# Mutating a minibinder against a Penicillium cyanovirin-N domain

A tryptophan, the only one in the target chain, sat on a strand at the site we are going to look at. The site also included several acidic side chains and the chain's hydrophobic tail. Our target was a cyanovirin-N domain-containing protein from Penicillium, and our binder was a helical protein of 91 residues.

Here is the target: MAFQKTACGVHLDAQPGATTLIATCNNDEGSGLETALVLDDYLGNEDGHLTWGGHGFSQKARNMSVSSEGPNHDPILHVDLAGPDGKYTTSDIDLAEHIANIDGELVVLPL

And here is the starting binder: NNLSPKERQEVRNALNAFRLAVKAFKRIAKEAKAEAAGGGKKGERRFQRRMRKIARIWLDGYQRELAKAKEPQLRKVYQDAVAYFERALAQ

This is the structural model for those sequences.
Amino acid sequence: MAFQKTACGVHLDAQPGATTLIATCNNDEGSGLETALVLDDYLGNEDGHLTWGGHGFSQKARNMSVSSEGPNHDPILHVDLAGPDGKYTTSDIDLAEHIANIDGELVVLPL
Amino acid sequence: NNLSPKERQEVRNALNAFRLAVKAFKRIAKEAKAEAAGGGKKGERRFQRRMRKIARIWLDGYQRELAKAKEPQLRKVYQDAVAYFERALAQ
């Protein structure tokens, strides 16, 4: 369920603690619908590392971006996260690992 | 209960994810129903088809997680999620 294959305009609305993934997703009728998913509901910062199942990853974050990488155009989230010592380390995660486009809706599949 | 710290975190994560899935499902249903309101009987059929598709995807996923889970507390979370989406499909 690689949501990027049926979506375009993938980007972030960076708001500390409420950072939102935004994309135009095709529904089953072929119409592109702008939709959004609050990433901070599903991603956390564990000692400077992005983790699925946590929350609030962007509360202390820098340099957030999403890039299209590799032959499958994987939507990789890049971010610098504060660790327990307050030092920032770069972490990344493949958003398509658990995010899918279902009939024009961005949803998080069971973790 | 005698869950390890890792097991306790897994249960919390699964429970949080289930609660968020229900919240998202309800939000999607509200939006889809509003979108369908202008379409009469055809709109109502599209609404029902869409919601069943989404519920089926979540049900299948939670059934897979339930099949893998061994700890009773984790299994309970997945059983509740399966029951929720089974009821959604029955509507």

However plausible they sound, all the structures and binding effects here were computed, not measured. Each design was made from, and compared with, the best one so far, which I'll call the reference. Mutations were always in the binder.

1. The first design changed glycine 61 to tyrosine and glutamate 65 to arginine, both on helix 2. Both old residues grazed the target's Pro110, and Glu65 also brushed Leu111. The predicted interaction was essentially unaffected, so the starting binder remained the reference. The variant adopted a different pose, in which neither new side chain held a lasting contact, perhaps explaining why nothing was gained.

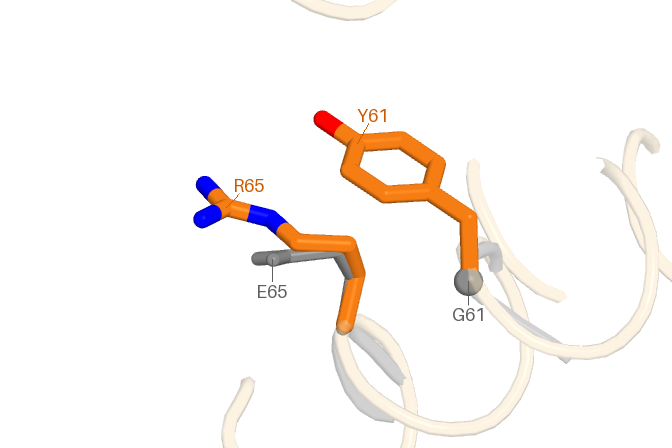
Glycine 61 to tyrosine and glutamate 65 to arginine, with the old binder overlaid on the new pose, old side chains gray and new ones orange; target residues, blue in close-ups, are too distant to appear. Here and below, any dashes link polar atoms that lie close in one sampled model; a bond that most other predictions lack is treated as absent in the text.

2. Next came leucine 20 to lysine on helix 1, with arginine 46 to lysine on helix 2. Leu20 rested against the target's Asp41 and Tyr42, while Arg46 formed a salt bridge with its Glu29. With these mutations, the binder was predicted to bind far less tightly, and it could not be placed reliably. I suspect the charge introduced at a hydrophobic contact, since position 46 stayed positive, but neither mutation was tried alone.

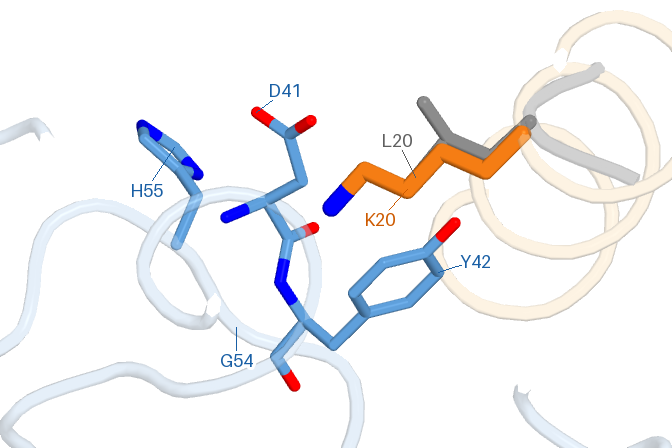
Leucine 20 to lysine, overlaid on the earlier pose, with target Asp41, Tyr42, Gly54 and His55.

3. This design changed arginine 50 to leucine on helix 2. The arginine formed salt bridges with the target's Asp103 and Glu105 and hydrogen-bonded to the Asp103 backbone. Following the mutation, predicted binding was reduced. No trustworthy pose emerged, but leucine has neither a charge nor a side-chain hydrogen-bond donor, so it probably suited this acidic patch poorly.

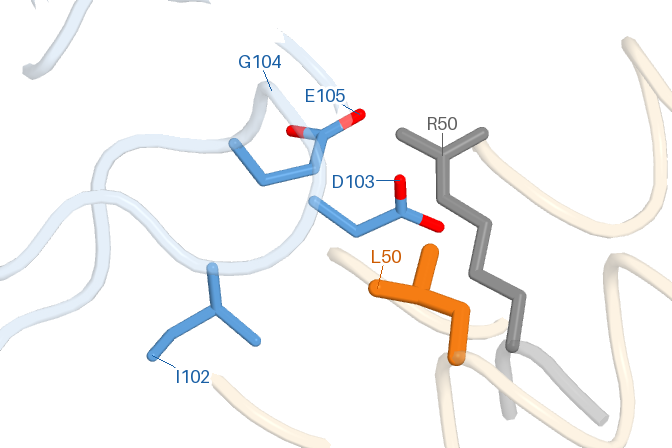
Arginine 50 to leucine, with target Ile102, Asp103, Gly104 and Glu105.

4. One turn along, we had lysine 53 to asparagine. The lysine paired with the target's Asp28 and leaned on its Ile102. In the computed comparison, the advantage went to the reference. The variant's placement was uncertain, though a short, neutral asparagine would presumably give up both the salt bridge and the reach.

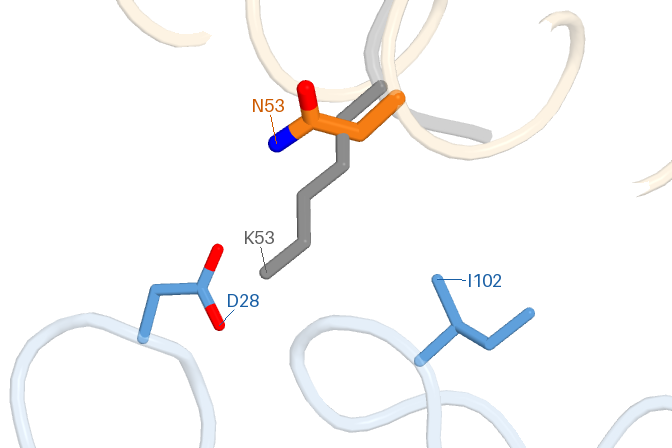
Lysine 53 to asparagine, with target Asp28 and Ile102.

5. Here isoleucine 28 to methionine, on helix 1, accompanied lysine 53 to arginine. Ile28 lay against the target's Glu105, and Lys53 met its Asp28 and Ile102. Taken as a pair, the mutations appeared neutral for predicted binding and were not kept. Met28 added contact with Ile102, while Arg53 left that residue but retained the Asp28 bridge. Elsewhere, the binder's Arg50 and Trp58 lost hydrogen bonds to the target backbone, and Arg50 lost its Glu105 bridge. Gains and losses may have cancelled.

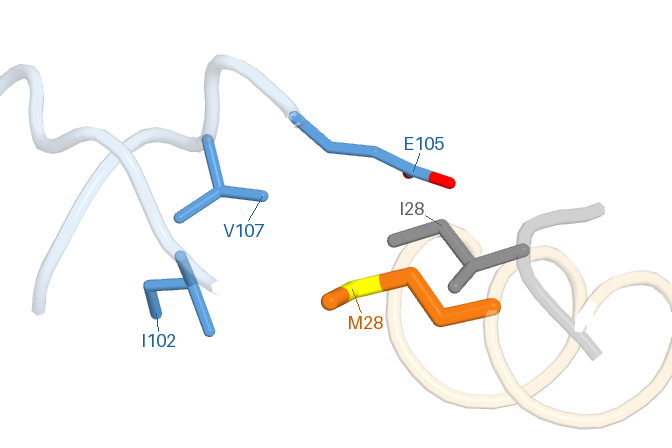
Isoleucine 28 to methionine, with target Ile102, Glu105 and Val107.

6. Now consider arginine 27 to valine, at a helix 1 position that formed a salt bridge with the target's Glu105. The modelled interaction was about as strong as before, and the reference stood. The binder sat differently, with Val27 against the target's Met1. Either the bridge was dispensable or the new pose made up for it.

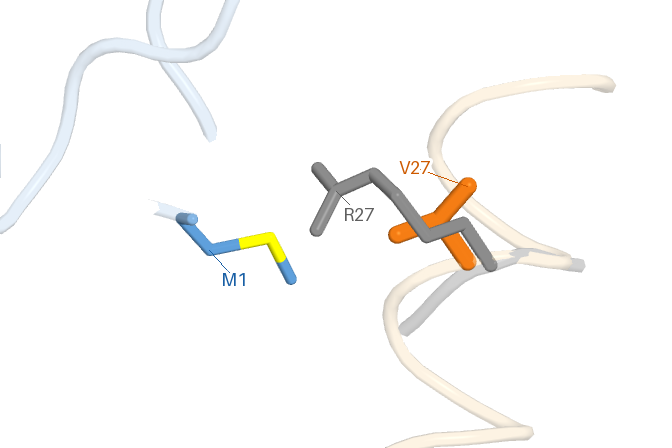
Arginine 27 to valine, with target Met1 and the old binder overlaid on the new pose.

7. On helix 2, the next mutation was tryptophan 58 to alanine. The tryptophan lay against the target's Val107 and Pro110 and hydrogen-bonded to the backbone of Val108. With alanine there, the binder was expected to hold far less tightly. No convincing pose was found. A methyl group offers neither the indole's broad face nor its hydrogen-bond donor, so the binder probably lost an anchor on the target's tail.

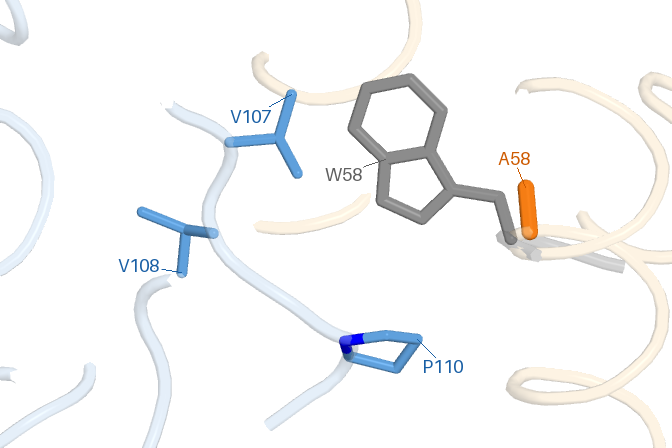
Tryptophan 58 to alanine, overlaid on the earlier pose, with target Val107, Val108 and Pro110.

8. This design changed glutamate 31 to lysine on helix 1, where the glutamate sat near the target's Glu105. Following the mutation, predicted binding was enhanced, and this became the reference. Lys31 formed a salt bridge with Glu105, apparently turning repulsion into attraction. The pose shifted too: binder Ile28 reached target Ile102, and binder Glu35 approached target Asp103. The binder's Arg50 gained a bridge to Asp28 while losing its Glu105 bridge and its packing and hydrogen bond with Asp103.

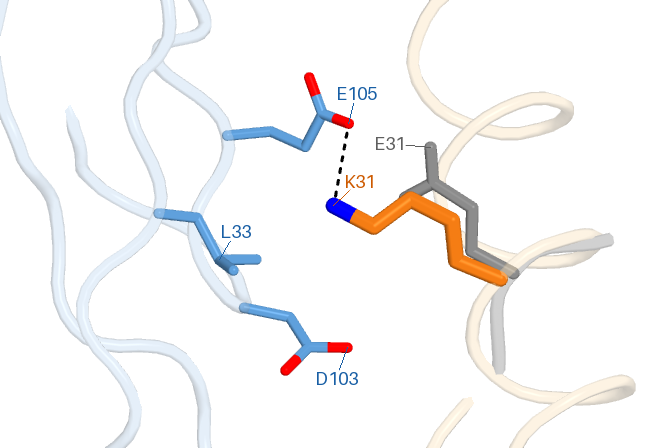
Glutamate 31 to lysine, with target Leu33, Asp103 and Glu105 and the old binder overlaid on the new pose.

9. Isoleucine 54 to arginine came with glycine 61 to lysine, both on helix 2. Ile54 nestled against the target's Ile102, whereas Gly61 only skimmed Pro110. On predicted binding, the reference had a large advantage, and the variant had no dependable pose. Forcing a charge against Ile102 seemed the likelier cause, although the lysine could have contributed.

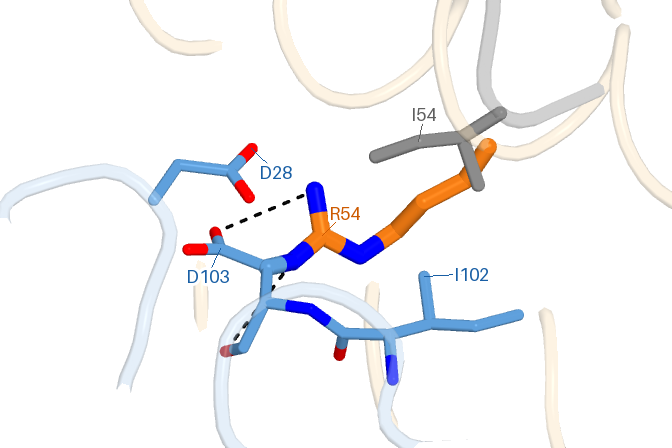
Isoleucine 54 to arginine, with target Asp28, Ile102 and Asp103.

10. Back on helix 1, we had glutamate 35 to arginine. The glutamate lay close to the target's Glu29 and Asp103. Taken on its own, this mutation strongly favored binding in the prediction, and Arg35 joined Lys31 in the reference. The arginine lay along Glu29 and formed salt bridges with both acids. The likely benefit was twofold, with a repelling charge gone and a complementary one in its place.

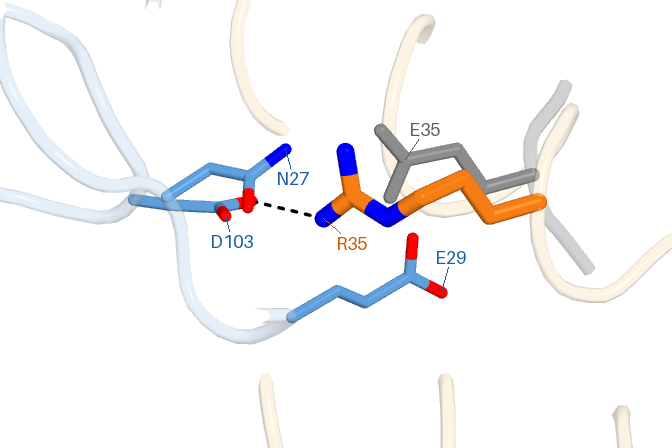
Glutamate 35 to arginine, with target Asn27, Glu29 and Asp103.

11. Isoleucine 28 to methionine returned, now with tyrosine 62 to isoleucine on helix 2. Ile28 touched the target's Ile102 and Glu105, and Tyr62 rested on its Pro110. The predicted interaction suffered badly. In a shifted pose, Met28 met Val107 and Ile62 hardly reached Pro110. Binder Lys53 regained its Asp28 bridge, but binder Gln9 and Asn13 lost contacts with target His55 and Gly54, respectively. Methionine had been tolerated in a different pairing, so I lean toward blaming the missing aromatic ring.

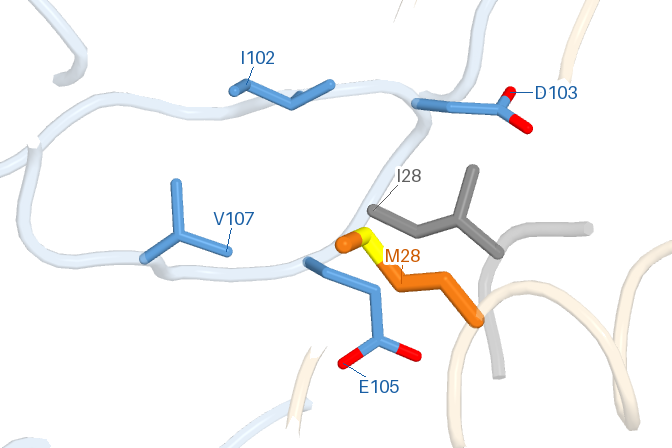
Isoleucine 28 to methionine, with target Ile102, Asp103, Glu105 and Val107.

12. Next was alanine 24 to valine on helix 1, where alanine just brushed the target's Val107. With valine, the binder was computed to bind much less tightly. Val24 did pack against Val107, and binder Arg50 gained a bridge to target Glu29, but Gln9 and Asn13 again parted from the target's His55 and Gly54. The branched side chain may have been too bulky to let the early part of the helix settle.

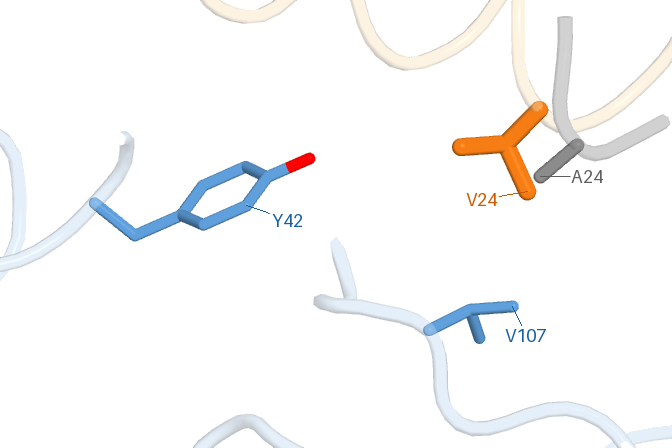
Alanine 24 to valine, with target Tyr42 and Val107.

13. This design changed arginine 35 to leucine, at the position bridging the target's Glu29 and Asp103. Following the mutation, modelled binding was sharply reduced. Leucine made no persistent contact, and binder Gln9 let go of target His55. Since leucine also avoids glutamate's repulsion, this suggested that arginine's salt bridges mattered in themselves.

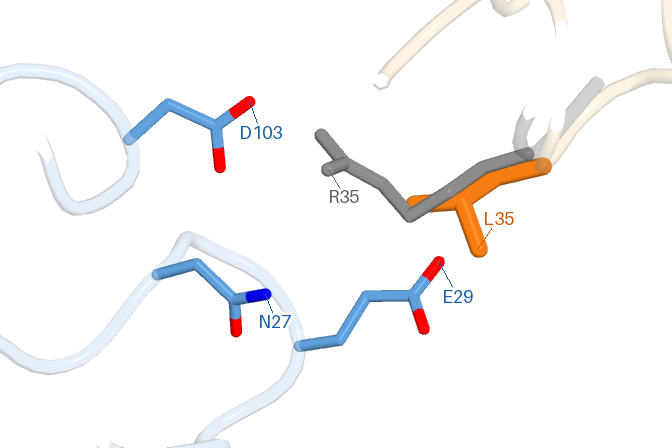
Arginine 35 to leucine, with target Asn27, Glu29 and Asp103.

14. Then came tyrosine 62 to arginine, replacing the ring that lay on the target's Pro110. The predicted advantage went to the reference by a wide margin, and the variant's pose was unresolved. Aromatic rings stack well on proline, and losing that arrangement would fit both this result and the earlier one with isoleucine.

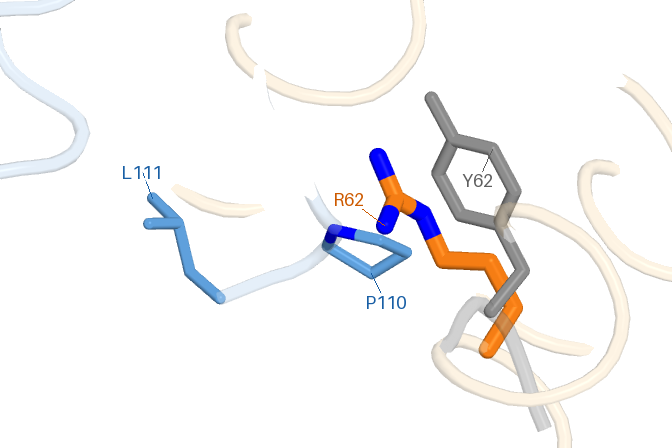
Tyrosine 62 to arginine, with target Pro110 and Leu111.

15. Isoleucine 54 to leucine exchanged one isomer for another against the target's Ile102. By itself, the mutation was predicted to disfavor binding. Leu54 still touched Ile102, but binder Trp58 lost its contact there, and binder Glu65 stopped packing on target Leu111. Side-chain shape seemed to matter, perhaps because it set how the rest of helix 2 lay.

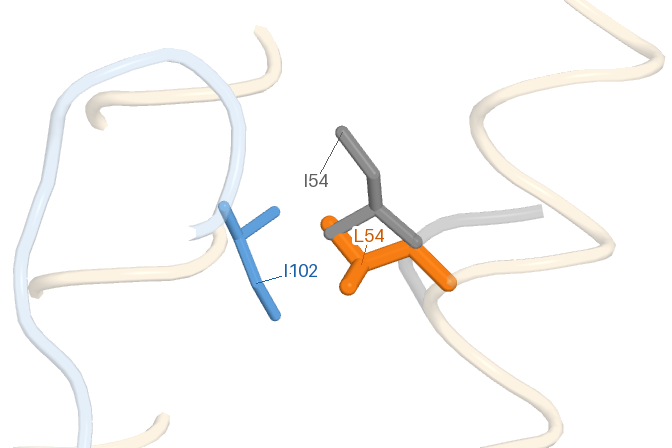
Isoleucine 54 to leucine, with target Ile102.

16. Next we had glutamate 65 to glutamine. In this reference, Glu65 lay against the target's Pro110 and Leu111 and hydrogen-bonded to the Leu111 backbone. The computed interaction was essentially unaffected, so glutamate stayed. Glutamine made the same contacts, suggesting that size and hydrogen bonding counted for more here than negative charge.

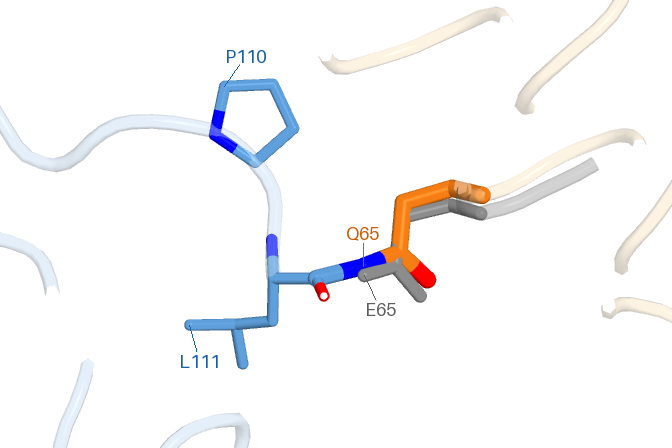
Glutamate 65 to glutamine, with target Pro110 and Leu111.

17. This design reversed neighboring charges on helix 2: arginine 64 to glutamate and glutamate 65 to lysine. Arg64 only grazed the target's Pro110, while Glu65 held Pro110 and Leu111. With both mutations, the binder was predicted to bind less tightly. Glu64 made no stable contact, and Lys65 kept the packing without the hydrogen bond. Binder Gln9, Asn13 and Ile57 also lost packing against the target. The missing bond may have mattered, but the two mutations could not be separated.

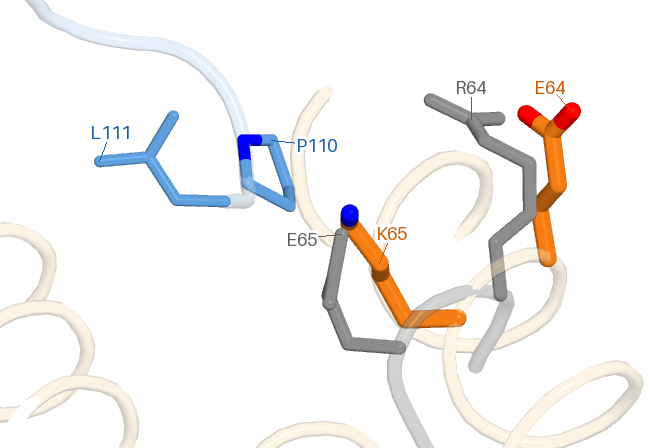
Arginine 64 to glutamate and glutamate 65 to lysine, with target Pro110 and Leu111.

18. Early in helix 1, lysine 6 to glutamate replaced a salt-bridge partner of the target's Glu46. Following the mutation, predicted binding was practically unaltered, and the reference was retained. Glu6 had no regular contact with the target. A peripheral bridge exposed to water often contributes little, which may have been the case here.

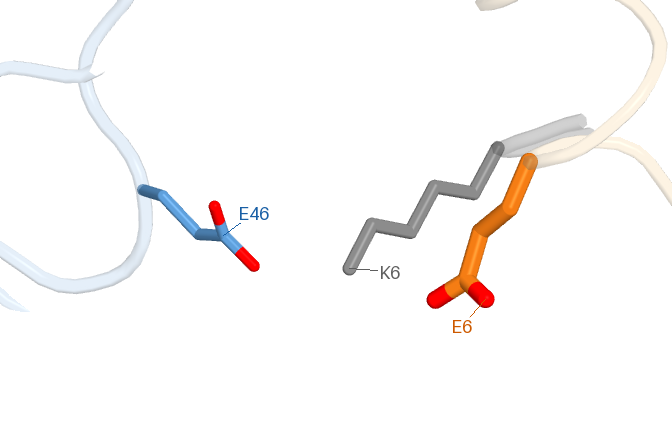
Lysine 6 to glutamate, with target Glu46.

19. Here helix 1 carried alanine 17 to leucine and alanine 32 to tryptophan. Ala17 scarcely reached the target's Tyr42, and Ala32 only brushed its Asp103. The predicted advantage went to the variant, which became the reference. Leu17 settled on the target's lone tryptophan, Trp52, and on Gly53, while Trp32 covered Asp103 and Glu105. As the pose shifted, binder Gln9 and Asn13 traded hydrogen bonds with target His55 and Gly53 for bonds with Glu46. The larger side chains probably filled unused space, though neither can be credited alone.

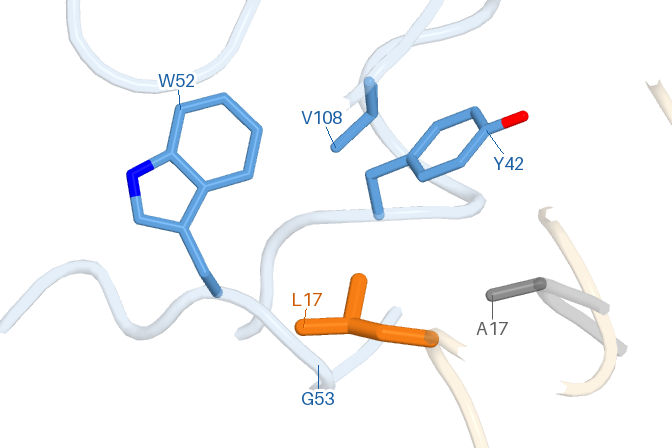
Alanine 17 to leucine, with target Tyr42, Trp52, Gly53 and Val108 and the old binder overlaid on the new pose.

That design was the best of the series, with a confidently modelled interface and far better predicted binding than the start. It carried alanine 17 to leucine, glutamate 31 to lysine, alanine 32 to tryptophan and glutamate 35 to arginine.

Here is its sequence: NNLSPKERQEVRNALNLFRLAVKAFKRIAKKWKARAAGGGKKGERRFQRRMRKIARIWLDGYQRELAKAKEPQLRKVYQDAVAYFERALAQ

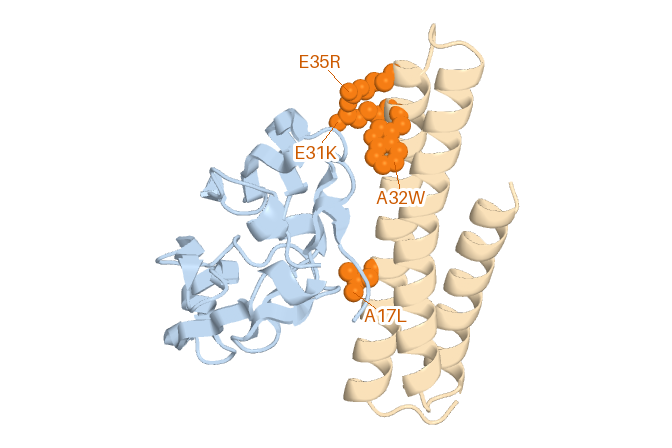
The whole final complex, with the target pale blue, the binder pale orange and side chains that differ from the start as orange spheres.

So what did this target want? Facing its Asp28, Glu29, Asp103 and Glu105, the predictions favored long, positive side chains: Lys31, Arg35, Arg50 and a basic residue at 53. The case for Arg35 came from the earlier comparisons, since its salt bridges were not among the final contacts.

For packing, the predictions favored isoleucine at binder position 54 against the target's Ile102, and the aromatic Trp58 and Tyr62 along the target's tail. Leucine at 20 against target Tyr42, and Leu17 together with Trp32, were also favored, though only on the evidence of paired mutations. Position 65 accepted glutamate or glutamine, each hydrogen-bonding to the end of the target chain, while positions 6 and 27 tolerated losing their salt bridges.

The predictions argued against acids at binder positions 31 and 35, neutral replacements at 35, 50 and 53, extra bulk at 24, loss of the rings at 58 and 62, and probably charges at the hydrophobic positions 20 and 54.